# Substitutions in a nanobody designed against an archaeal PRC-barrel domain protein

The target is a PRC-barrel domain protein from Archaea.

Target sequence: MNAEITSLLEQDVYTQKGIYVGRVDDAVLDPDNGVVSGLALGDVNRDLFDSKGKGIVIPYRWVTAVGDIIIIRHLSRNAKAEPKVS

Starting nanobody, numbered sequentially along the chain: QVQLVESGGGLVQAGGSLRLSCAASGSISRLYLMGWYRQAPGKQRELVAAIVGASYTDYADSVKGRFTISRGNAKNTVYLQMNSLSVEDTAVYYCAANADDKLIIVDDEESYDYWGQGTQVTVSS

Predicted structure:
């Protein structure tokens, strides 16, 4: 677990369409079970988010690939629904 | 359906400490984002501190090193330990939270679905 969490740090995050999102500053753990549930991002693409210089956290379930970079599928700010994409 | 209940506010002398508590009432499984905002008279409401998941925290610059947010042992409970208080910390302090694991912008009030009624903190010189 520690090695997998360390491998996420400082990685760049892109959407599936190649749009830069940000860079991982920290892994966010689920308060109930301690597994990775989100990624806290720095160097956030200001075209995508109005962060005002404070932290942005994306849900880990948005991640579709982890390698030299991280790829995510979803950027909607709609709090009530997951995107209906395949 | 969820109410956040703050406690621990009051009058304190400058240099003193207070500990605010917030607990959720109602039927809810977990609150992934919990945080504290404050509003002084004549000012806009501002982020003080937030905790996301188990232990990821973020703080307003004006409170770093003096205030600490933490989760309590009871589910959906958060504390704000406020040390080295000054008159400029006088405000109504609001607990805020979001249950869903969605995109979170910590310093964006739209990330928070639930808000408490607020508790007054008054710092006297």
């Amino acid at each position: 677990m520690n090695a997998e969490i360390t491998s996420l740090l400082e990685q760049d995050v892109y959407t599936q369409k190649g749009i830069y999102v940000g860079r991982v500053d920290d892994a966010v753990l689920d308060p109930d079970n301690g597994v990775v549930s989100g990624l806290a991002l720095g160097d956030v693409n200001r075209d995508l988010f109005d962060s005002k210089g404070k932290g942005i956290v994306i849900p880990y379930r948005w991640v579709t690939a982890v390698g030299d970079i991280i790829i995510i599928r979803h950027l909607s700010r709609n709090a009530k629904a997951e995107p209906k994409v395949s | 359906q969820v109410q956040l209940v703050e406690s621990g506010g009051g009058l304190v002398q400058a240099g003193g400490s207070l500990r605010l508590s917030c607990a959720a009432s109602g039927s809810i499984s977990r609150l992934y984002l919990m945080g504290w905002y404050r509003q002084a008279p004549g000012k806009q409401r501002e982020l003080v501190a937030a905790i996301v998941g188990a232990s990821y925290t973020d703080y307003a610059d004006s409170v770093k090193g003096r205030f600490t947010i933490s989760r309590g042992n009871a589910k959906n409970t958060v504390y704000l330990q406020m040390n080295s208080l000054s008159v400029e910390d006088t405000a109504v302090y609001y607990c805020a939270a979001n249950a869903d694991d969605k995109l979170i912008i910590v310093d964006d009030e739209e990330s928070y679905d639930y808000w408490g009624q607020g508790t007054q903190v008054t710092v006297s010189s």

All structures and binding outcomes here are computational predictions, and none has been measured.

## 1. Leu103→Thr

Predicted binding strength for the Leu103→Thr variant is far lower than for the starting design, which remains the current lead. Leu103, in the binder's CDR3 loop, rests against target Phe49 and Trp62. With threonine, the complex cannot be modelled reliably. A shorter, more polar side chain probably covers this aromatic patch poorly.

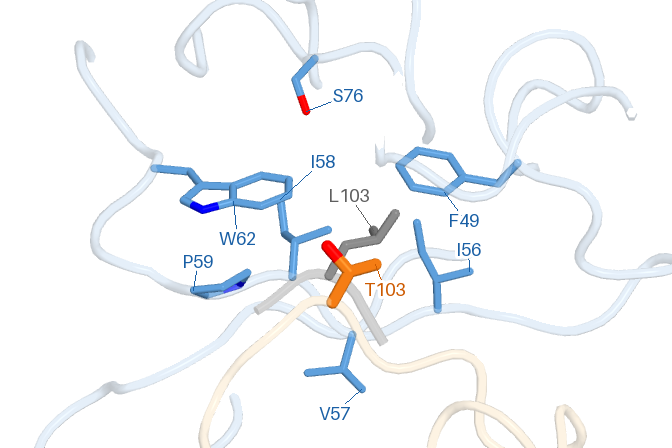
Leu103→Thr near target Phe49, Ile56 and Trp62, with the old side chain in gray, the new one in orange and target residues in blue. Throughout, dashed lines are the polar contacts of just the one model drawn; the discussion ignores those that don't recur across predictions.

## 2. Tyr32→Asp

The predicted effect of Tyr32→Asp is to weaken binding greatly. The CDR1 tyrosine lies against target Val28 and Ser37 and hydrogen-bonds to that serine, whereas the aspartate variant finds no dependable binding position. Replacing a broad ring with a small charged group beside a nonpolar residue is the likely cost.

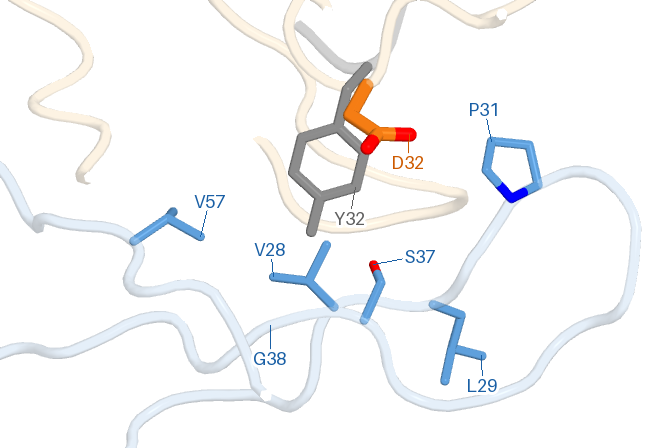
Tyr32→Asp with target Val28, Pro31 and Ser37.

## 3. Asp101→Pro and Asp107→Ser

Against the current lead, Asp101→Pro with Asp107→Ser is predicted to give a far better binder, and both CDR3 substitutions are carried forward. Pro101 gives up the aspartate's salt bridge to target Arg61 and only grazes target Pro59 and Arg61. Ser107 keeps the contact with target Lys54 and adds a hydrogen bond to the backbone of target Ser51. Binder Arg30 also comes to rest against target Asp32.

Proline may stiffen the loop while the serine hydroxyl anchors it, but neither substitution is tested alone, so the gain belongs to the pair.

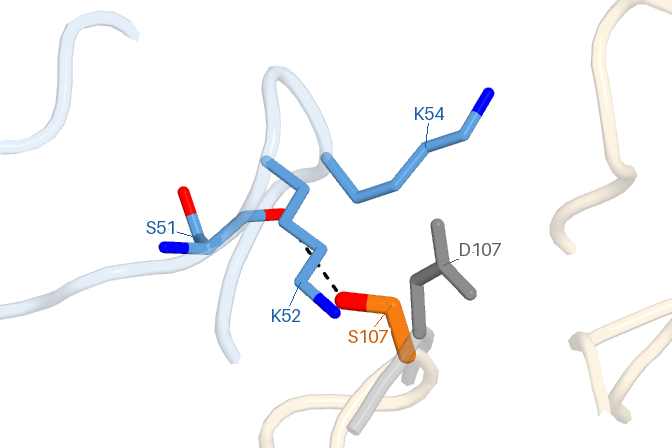
Asp107→Ser with target Ser51, Lys52 and Lys54.

## 4. Glu110→Ser

Computed binding strength for the Glu110→Ser variant is about level with the current lead, and the substitution is not kept. Glu110 in CDR3 only brushes target Lys80, and serine makes no lasting contact, which suggests a peripheral position.

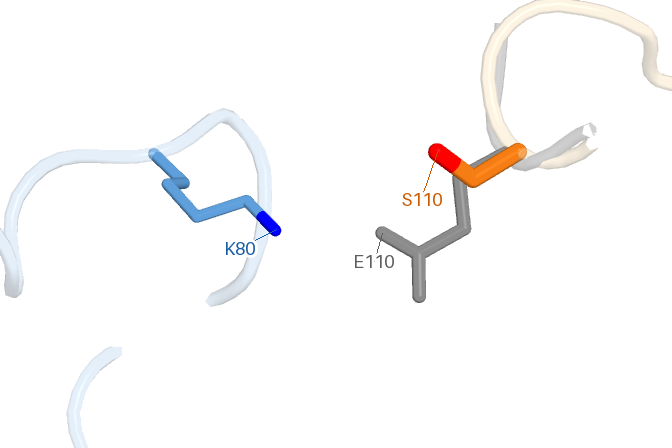
Glu110→Ser with target Lys80.

## 5. Ile105→Tyr

The expected effect of Ile105→Tyr is to weaken binding. The CDR3 isoleucine sits against target Phe49, Ser51 and Ile56. Tyrosine keeps these partners and reaches target Asp50, hydrogen-bonding to its backbone. However, binder Tyr59 and Asp61 lose their polar links to target Lys54, and binder Ser107 loses its hydrogen bond. Accommodating the larger ring may disturb the surrounding interface.

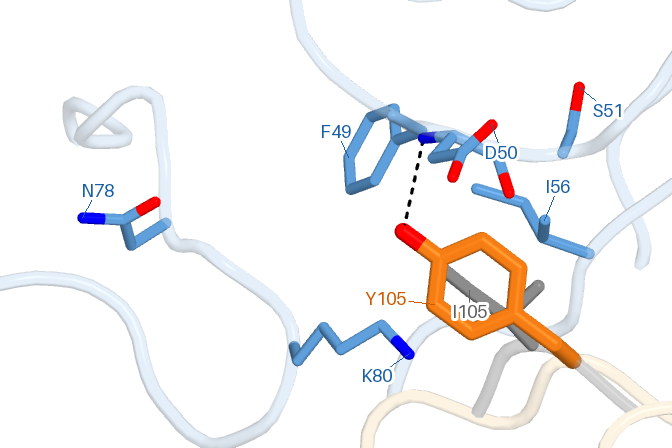
Ile105→Tyr with target Phe49, Asp50, Ser51 and Ile56.

## 6. Ala54→Tyr and Leu103→His

Compared with the current lead, Ala54→Tyr with Leu103→His is predicted to leave a far poorer binder. Ala54 in CDR2 touches target Leu29 and Pro31 and pairs with the backbone of that leucine. Binder Leu103 nestles among target Phe49, Ile56, Trp62 and Ala79. The variant yields no trustworthy model of the complex. Bulk at 54, polarity at 103 or both could be responsible.

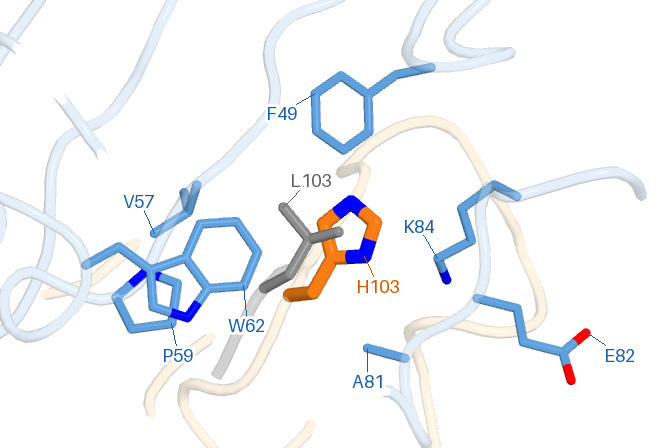
Leu103→His with target Phe49, Pro59 and Trp62.

## 7. Lys102→Tyr

Modelled binding strength for the Lys102→Tyr variant is lower than for the current lead. The CDR3 lysine skims target Val57, Pro59 and Arg61, while tyrosine settles against target Trp62 and Glu82. Despite gains elsewhere, binder Leu103 loses target Trp62, binder Ile105 loses target Phe49, and binder Ser107 loses its hydrogen bond. The ring appears to compete with its own neighbours for the aromatic patch.

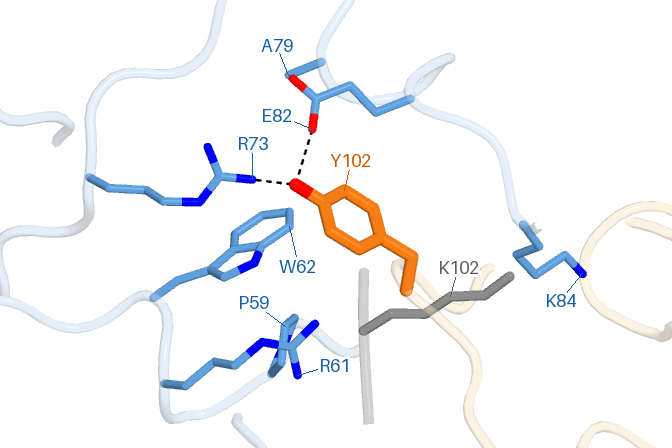
Lys102→Tyr with target Pro59, Arg61, Trp62 and Glu82.

## 8. Gly53→Ala and Glu110→Lys

Together, Gly53→Ala and Glu110→Lys are predicted to weaken binding. Position 53 in CDR2 stays in light contact with target Val28 and Leu29, and position 110 loses its faint contact with target Lys80. Although other contacts form, binder Tyr32 separates from target Ser37, and binder Ala54 loses its backbone hydrogen bond. The added methyl may shift CDR2, but the charge reversal could also contribute.

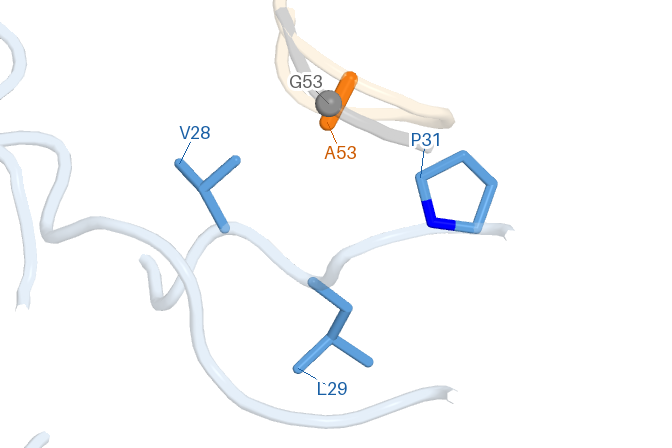
Gly53→Ala with target Val28, Leu29 and Pro31.

## 9. Ala54→Met and Ser107→Trp

Against the current lead, Ala54→Met with Ser107→Trp is expected to make a far poorer binder. Met54 preserves the contacts with target Leu29 and Pro31. Trp107 preserves those with target Ser51 and Lys54 and also reaches target Lys52. The contacts do not explain the drop, though large side chains replacing small ones may introduce strain.

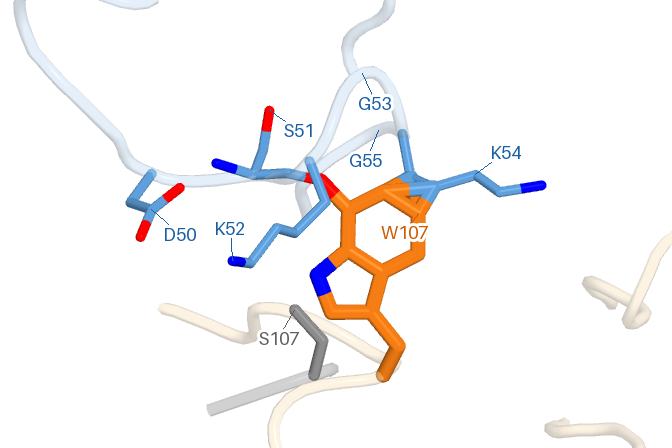
Ser107→Trp with target Ser51, Lys52 and Lys54.

## 10. Gly53→Ala and Lys102→Ser

Predicted binding strength for the variant combining Gly53→Ala and Lys102→Ser is lower than for the current lead. Both positions meet the target only lightly, before and after. The losses lie elsewhere: binder Tyr32 and Val52 leave target Val28, and binder Arg30 no longer rests against target Asp32. Both Ala53 variants thus disturb the same region, hinting at a preference for glycine without isolating it.

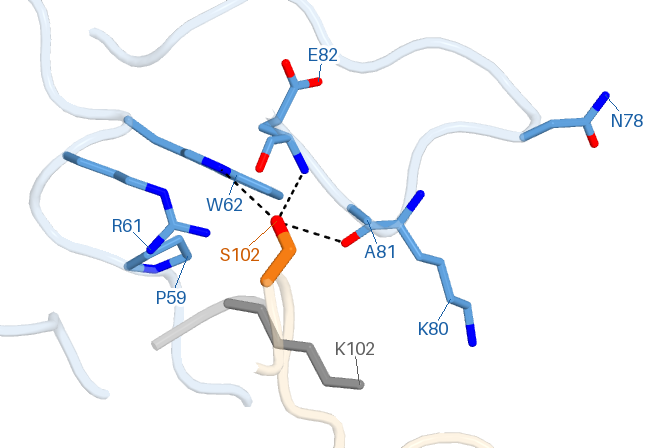
Lys102→Ser with target Pro59, Arg61, Trp62 and Glu82.

## 11. Ala54→Gly

The computed effect of Ala54→Gly is to weaken binding. Glycine retains the backbone hydrogen bond to target Leu29 but loses alanine's packing against target Leu29 and Pro31. The methyl group seems to fill useful space, and a salt bridge gained between binder Arg30 and target Asp30 does not compensate.

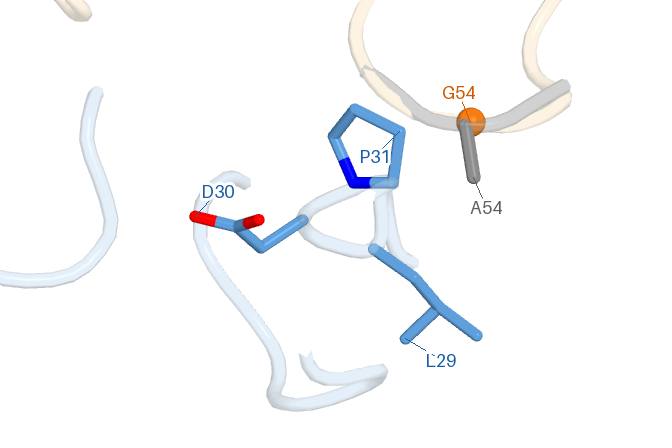
Ala54→Gly with target Leu29, Asp30 and Pro31.

## 12. Tyr32→Phe

Relative to the current lead, Tyr32→Phe is predicted to leave a poorer binder. The ring still lies against target Val28 and Ser37, but the hydrogen bond to that serine disappears with the hydroxyl. Taken with the larger loss for aspartate, this suggests that both ring and hydroxyl contribute.

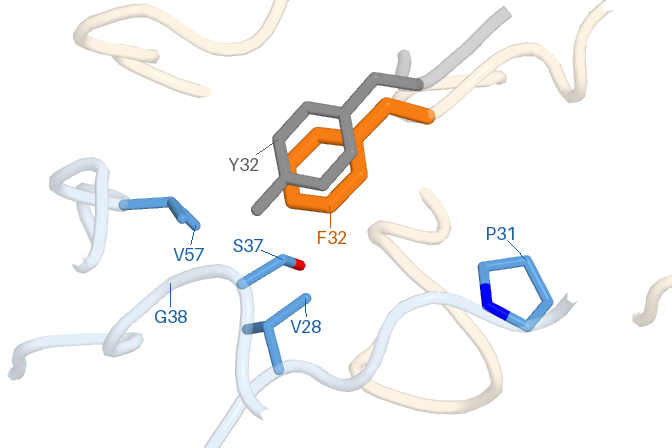
Tyr32→Phe with target Val28, Ser37 and Gly38.

## 13. Val106→Leu

Expected binding strength for the Val106→Leu variant is roughly that of the current lead, so valine stays. This CDR3 valine makes only glancing contact with target Lys54 and Gly55. Leucine forms a backbone hydrogen bond with target Gly55, while binder Tyr56 loses contact with target Val57. The two changes may offset each other.

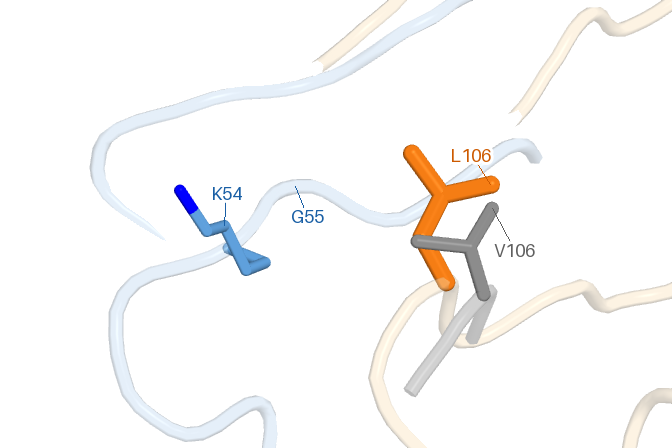
Val106→Leu with target Lys54 and Gly55.

## 14. Leu103→Val

The modelled effect of Leu103→Val is to weaken binding. Valine still meets target Phe49 and Trp62 but no longer reaches target Ile56 or Ala79. Binder Ile105 loses target Phe49, and binder Tyr59 and Asp61 lose their links to target Lys54. Nonpolar character alone appears insufficient here without leucine's reach.

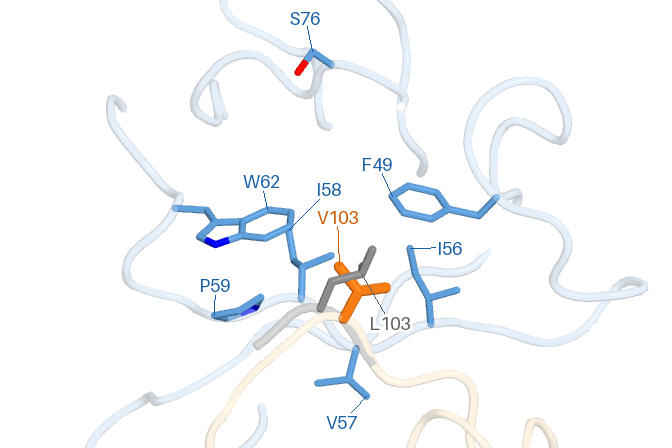
Leu103→Val with target Phe49, Ile56 and Trp62.

## 15. Ala54→Gly and Tyr56→Phe

Against the current lead, Ala54→Gly with Tyr56→Phe is predicted to give a poorer binder. Gly54 again keeps only its backbone hydrogen bond. Phe56, also in CDR2, holds target Ala40 and Val57 but loses tyrosine's contacts with target Asp26 and Val28. Since Ala54→Gly is unfavorable alone, the cost of removing this hydroxyl remains uncertain.

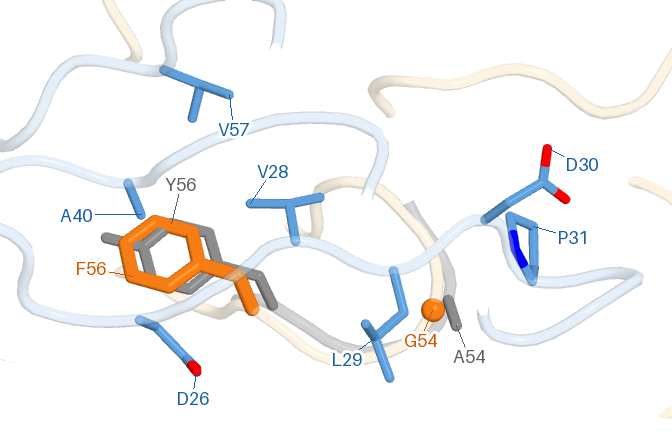
Tyr56→Phe and Ala54→Gly with target Asp26, Val28, Leu29, Pro31, Ala40 and Val57.

## 16. Ile104→Leu

Computed binding strength for the Ile104→Leu variant is lower than for the current lead. Either residue at this CDR3 position hydrogen-bonds to target Val57, backbone to backbone, so the direct contact does not explain the result. Packing is lost between binder Tyr56 and target Val57 and between binder Arg30 and target Asp32. Isoleucine's branching near the backbone may better support a strand-like conformation.

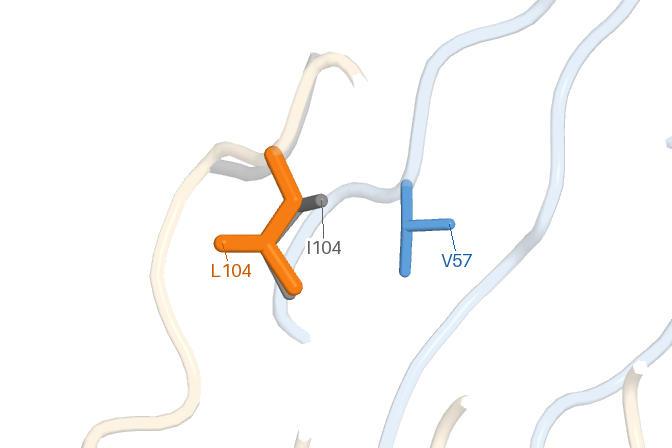
Ile104→Leu with target Val57.

## 17. Lys102→Leu and Ile105→Tyr

The predicted effect of Lys102→Leu with Ile105→Tyr is to weaken binding greatly. Leu102, like lysine, hardly engages the target. Tyr105 keeps target Phe49 and Ile56 and trades target Ser51 for Asp50. Contacts appear elsewhere, including a salt bridge from binder Asp108 to target Lys52, leaving the large drop unexplained. It exceeds that for Ile105→Tyr alone, which suggests an added cost from Leu102 in this combination.

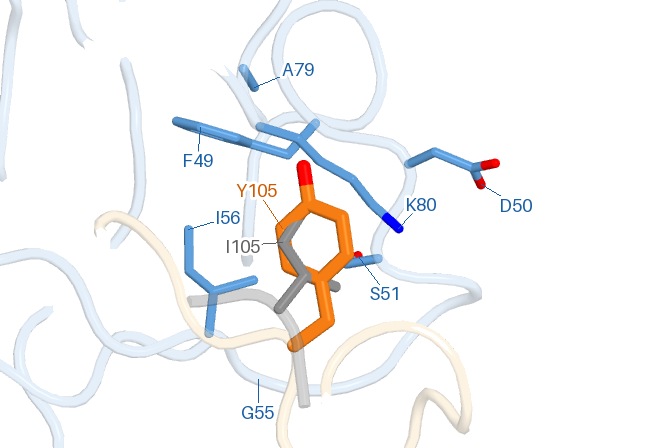
Ile105→Tyr with target Phe49, Asp50, Ser51 and Ile56.

## 18. Arg30→Ser

Against the current lead, Arg30→Ser is predicted to give a better binder, and it is carried forward. Serine at this CDR1 position keeps the contact with target Pro31 and replaces arginine's salt bridge to target Asp32 with hydrogen bonds from its own side chain and backbone. Binder Arg71 also moves against target Pro31. A compact polar residue may fit this loop more closely than a long, flexible one.

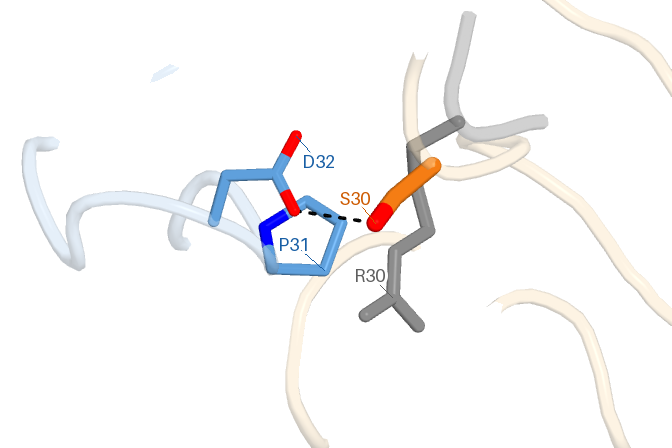
Arg30→Ser with target Pro31 and Asp32.

## The final design and what the target favors

The best design carries Arg30→Ser, Asp101→Pro and Asp107→Ser. It is predicted to bind far better than the starting design, and its interface is modelled with moderate confidence.

Final sequence: QVQLVESGGGLVQAGGSLRLSCAASGSISSLYLMGWYRQAPGKQRELVAAIVGASYTDYADSVKGRFTISRGNAKNTVYLQMNSLSVEDTAVYYCAANADPKLIIVSDEESYDYWGQGTQVTVSS

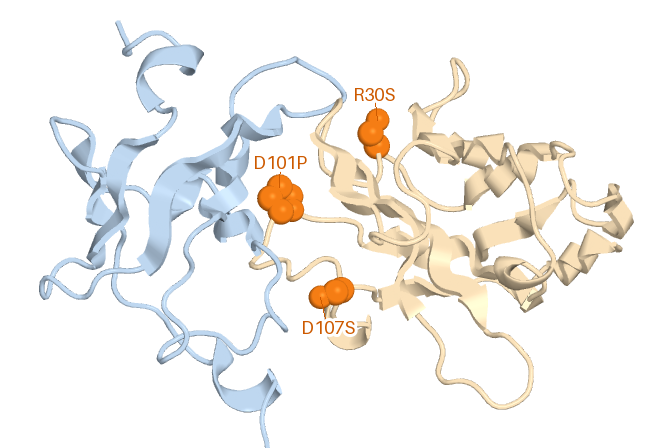
The final complex, with the target in pale blue, the binder in pale orange and side chains that differ from the start as orange spheres.

In CDR3, the predictions favor aliphatic side chains of a particular shape: Leu103 against target Phe49, Ile56 and Trp62, Ile104 paired with the backbone of target Val57, and Ile105 against target Ser51 and Ile56. Binder Pro101 and Ser107 are favored as a pair over two aspartates. In the final model, the proline backbone hydrogen-bonds to target Arg61, while the serine is no longer among the main contacts.

Around target Val28 to Asp32, the predictions favor small residues alongside tyrosines. Binder Ser30 hydrogen-bonds to target Asp32, binder Ala54 fits against target Leu29, and binder Tyr32, Val52 and Tyr56 cover target Val28, with the Tyr32 hydroxyl reaching target Ser37. Asp61 in the binder framework adds a salt bridge to target Lys54.

The predictions disfavor shorter or polar residues at binder position 103, tyrosine at 102 or 105, leucine at 104, and removal of the Tyr32 hydroxyl or Ala54 methyl. Enlarging 53, 54 or 107 also looks unfavorable, although that evidence comes only from paired substitutions. Leucine at 106 and serine at 110 are tolerated. Overall, the predictions favor preserving the fit of neighbouring residues over adding contacts with a larger side chain.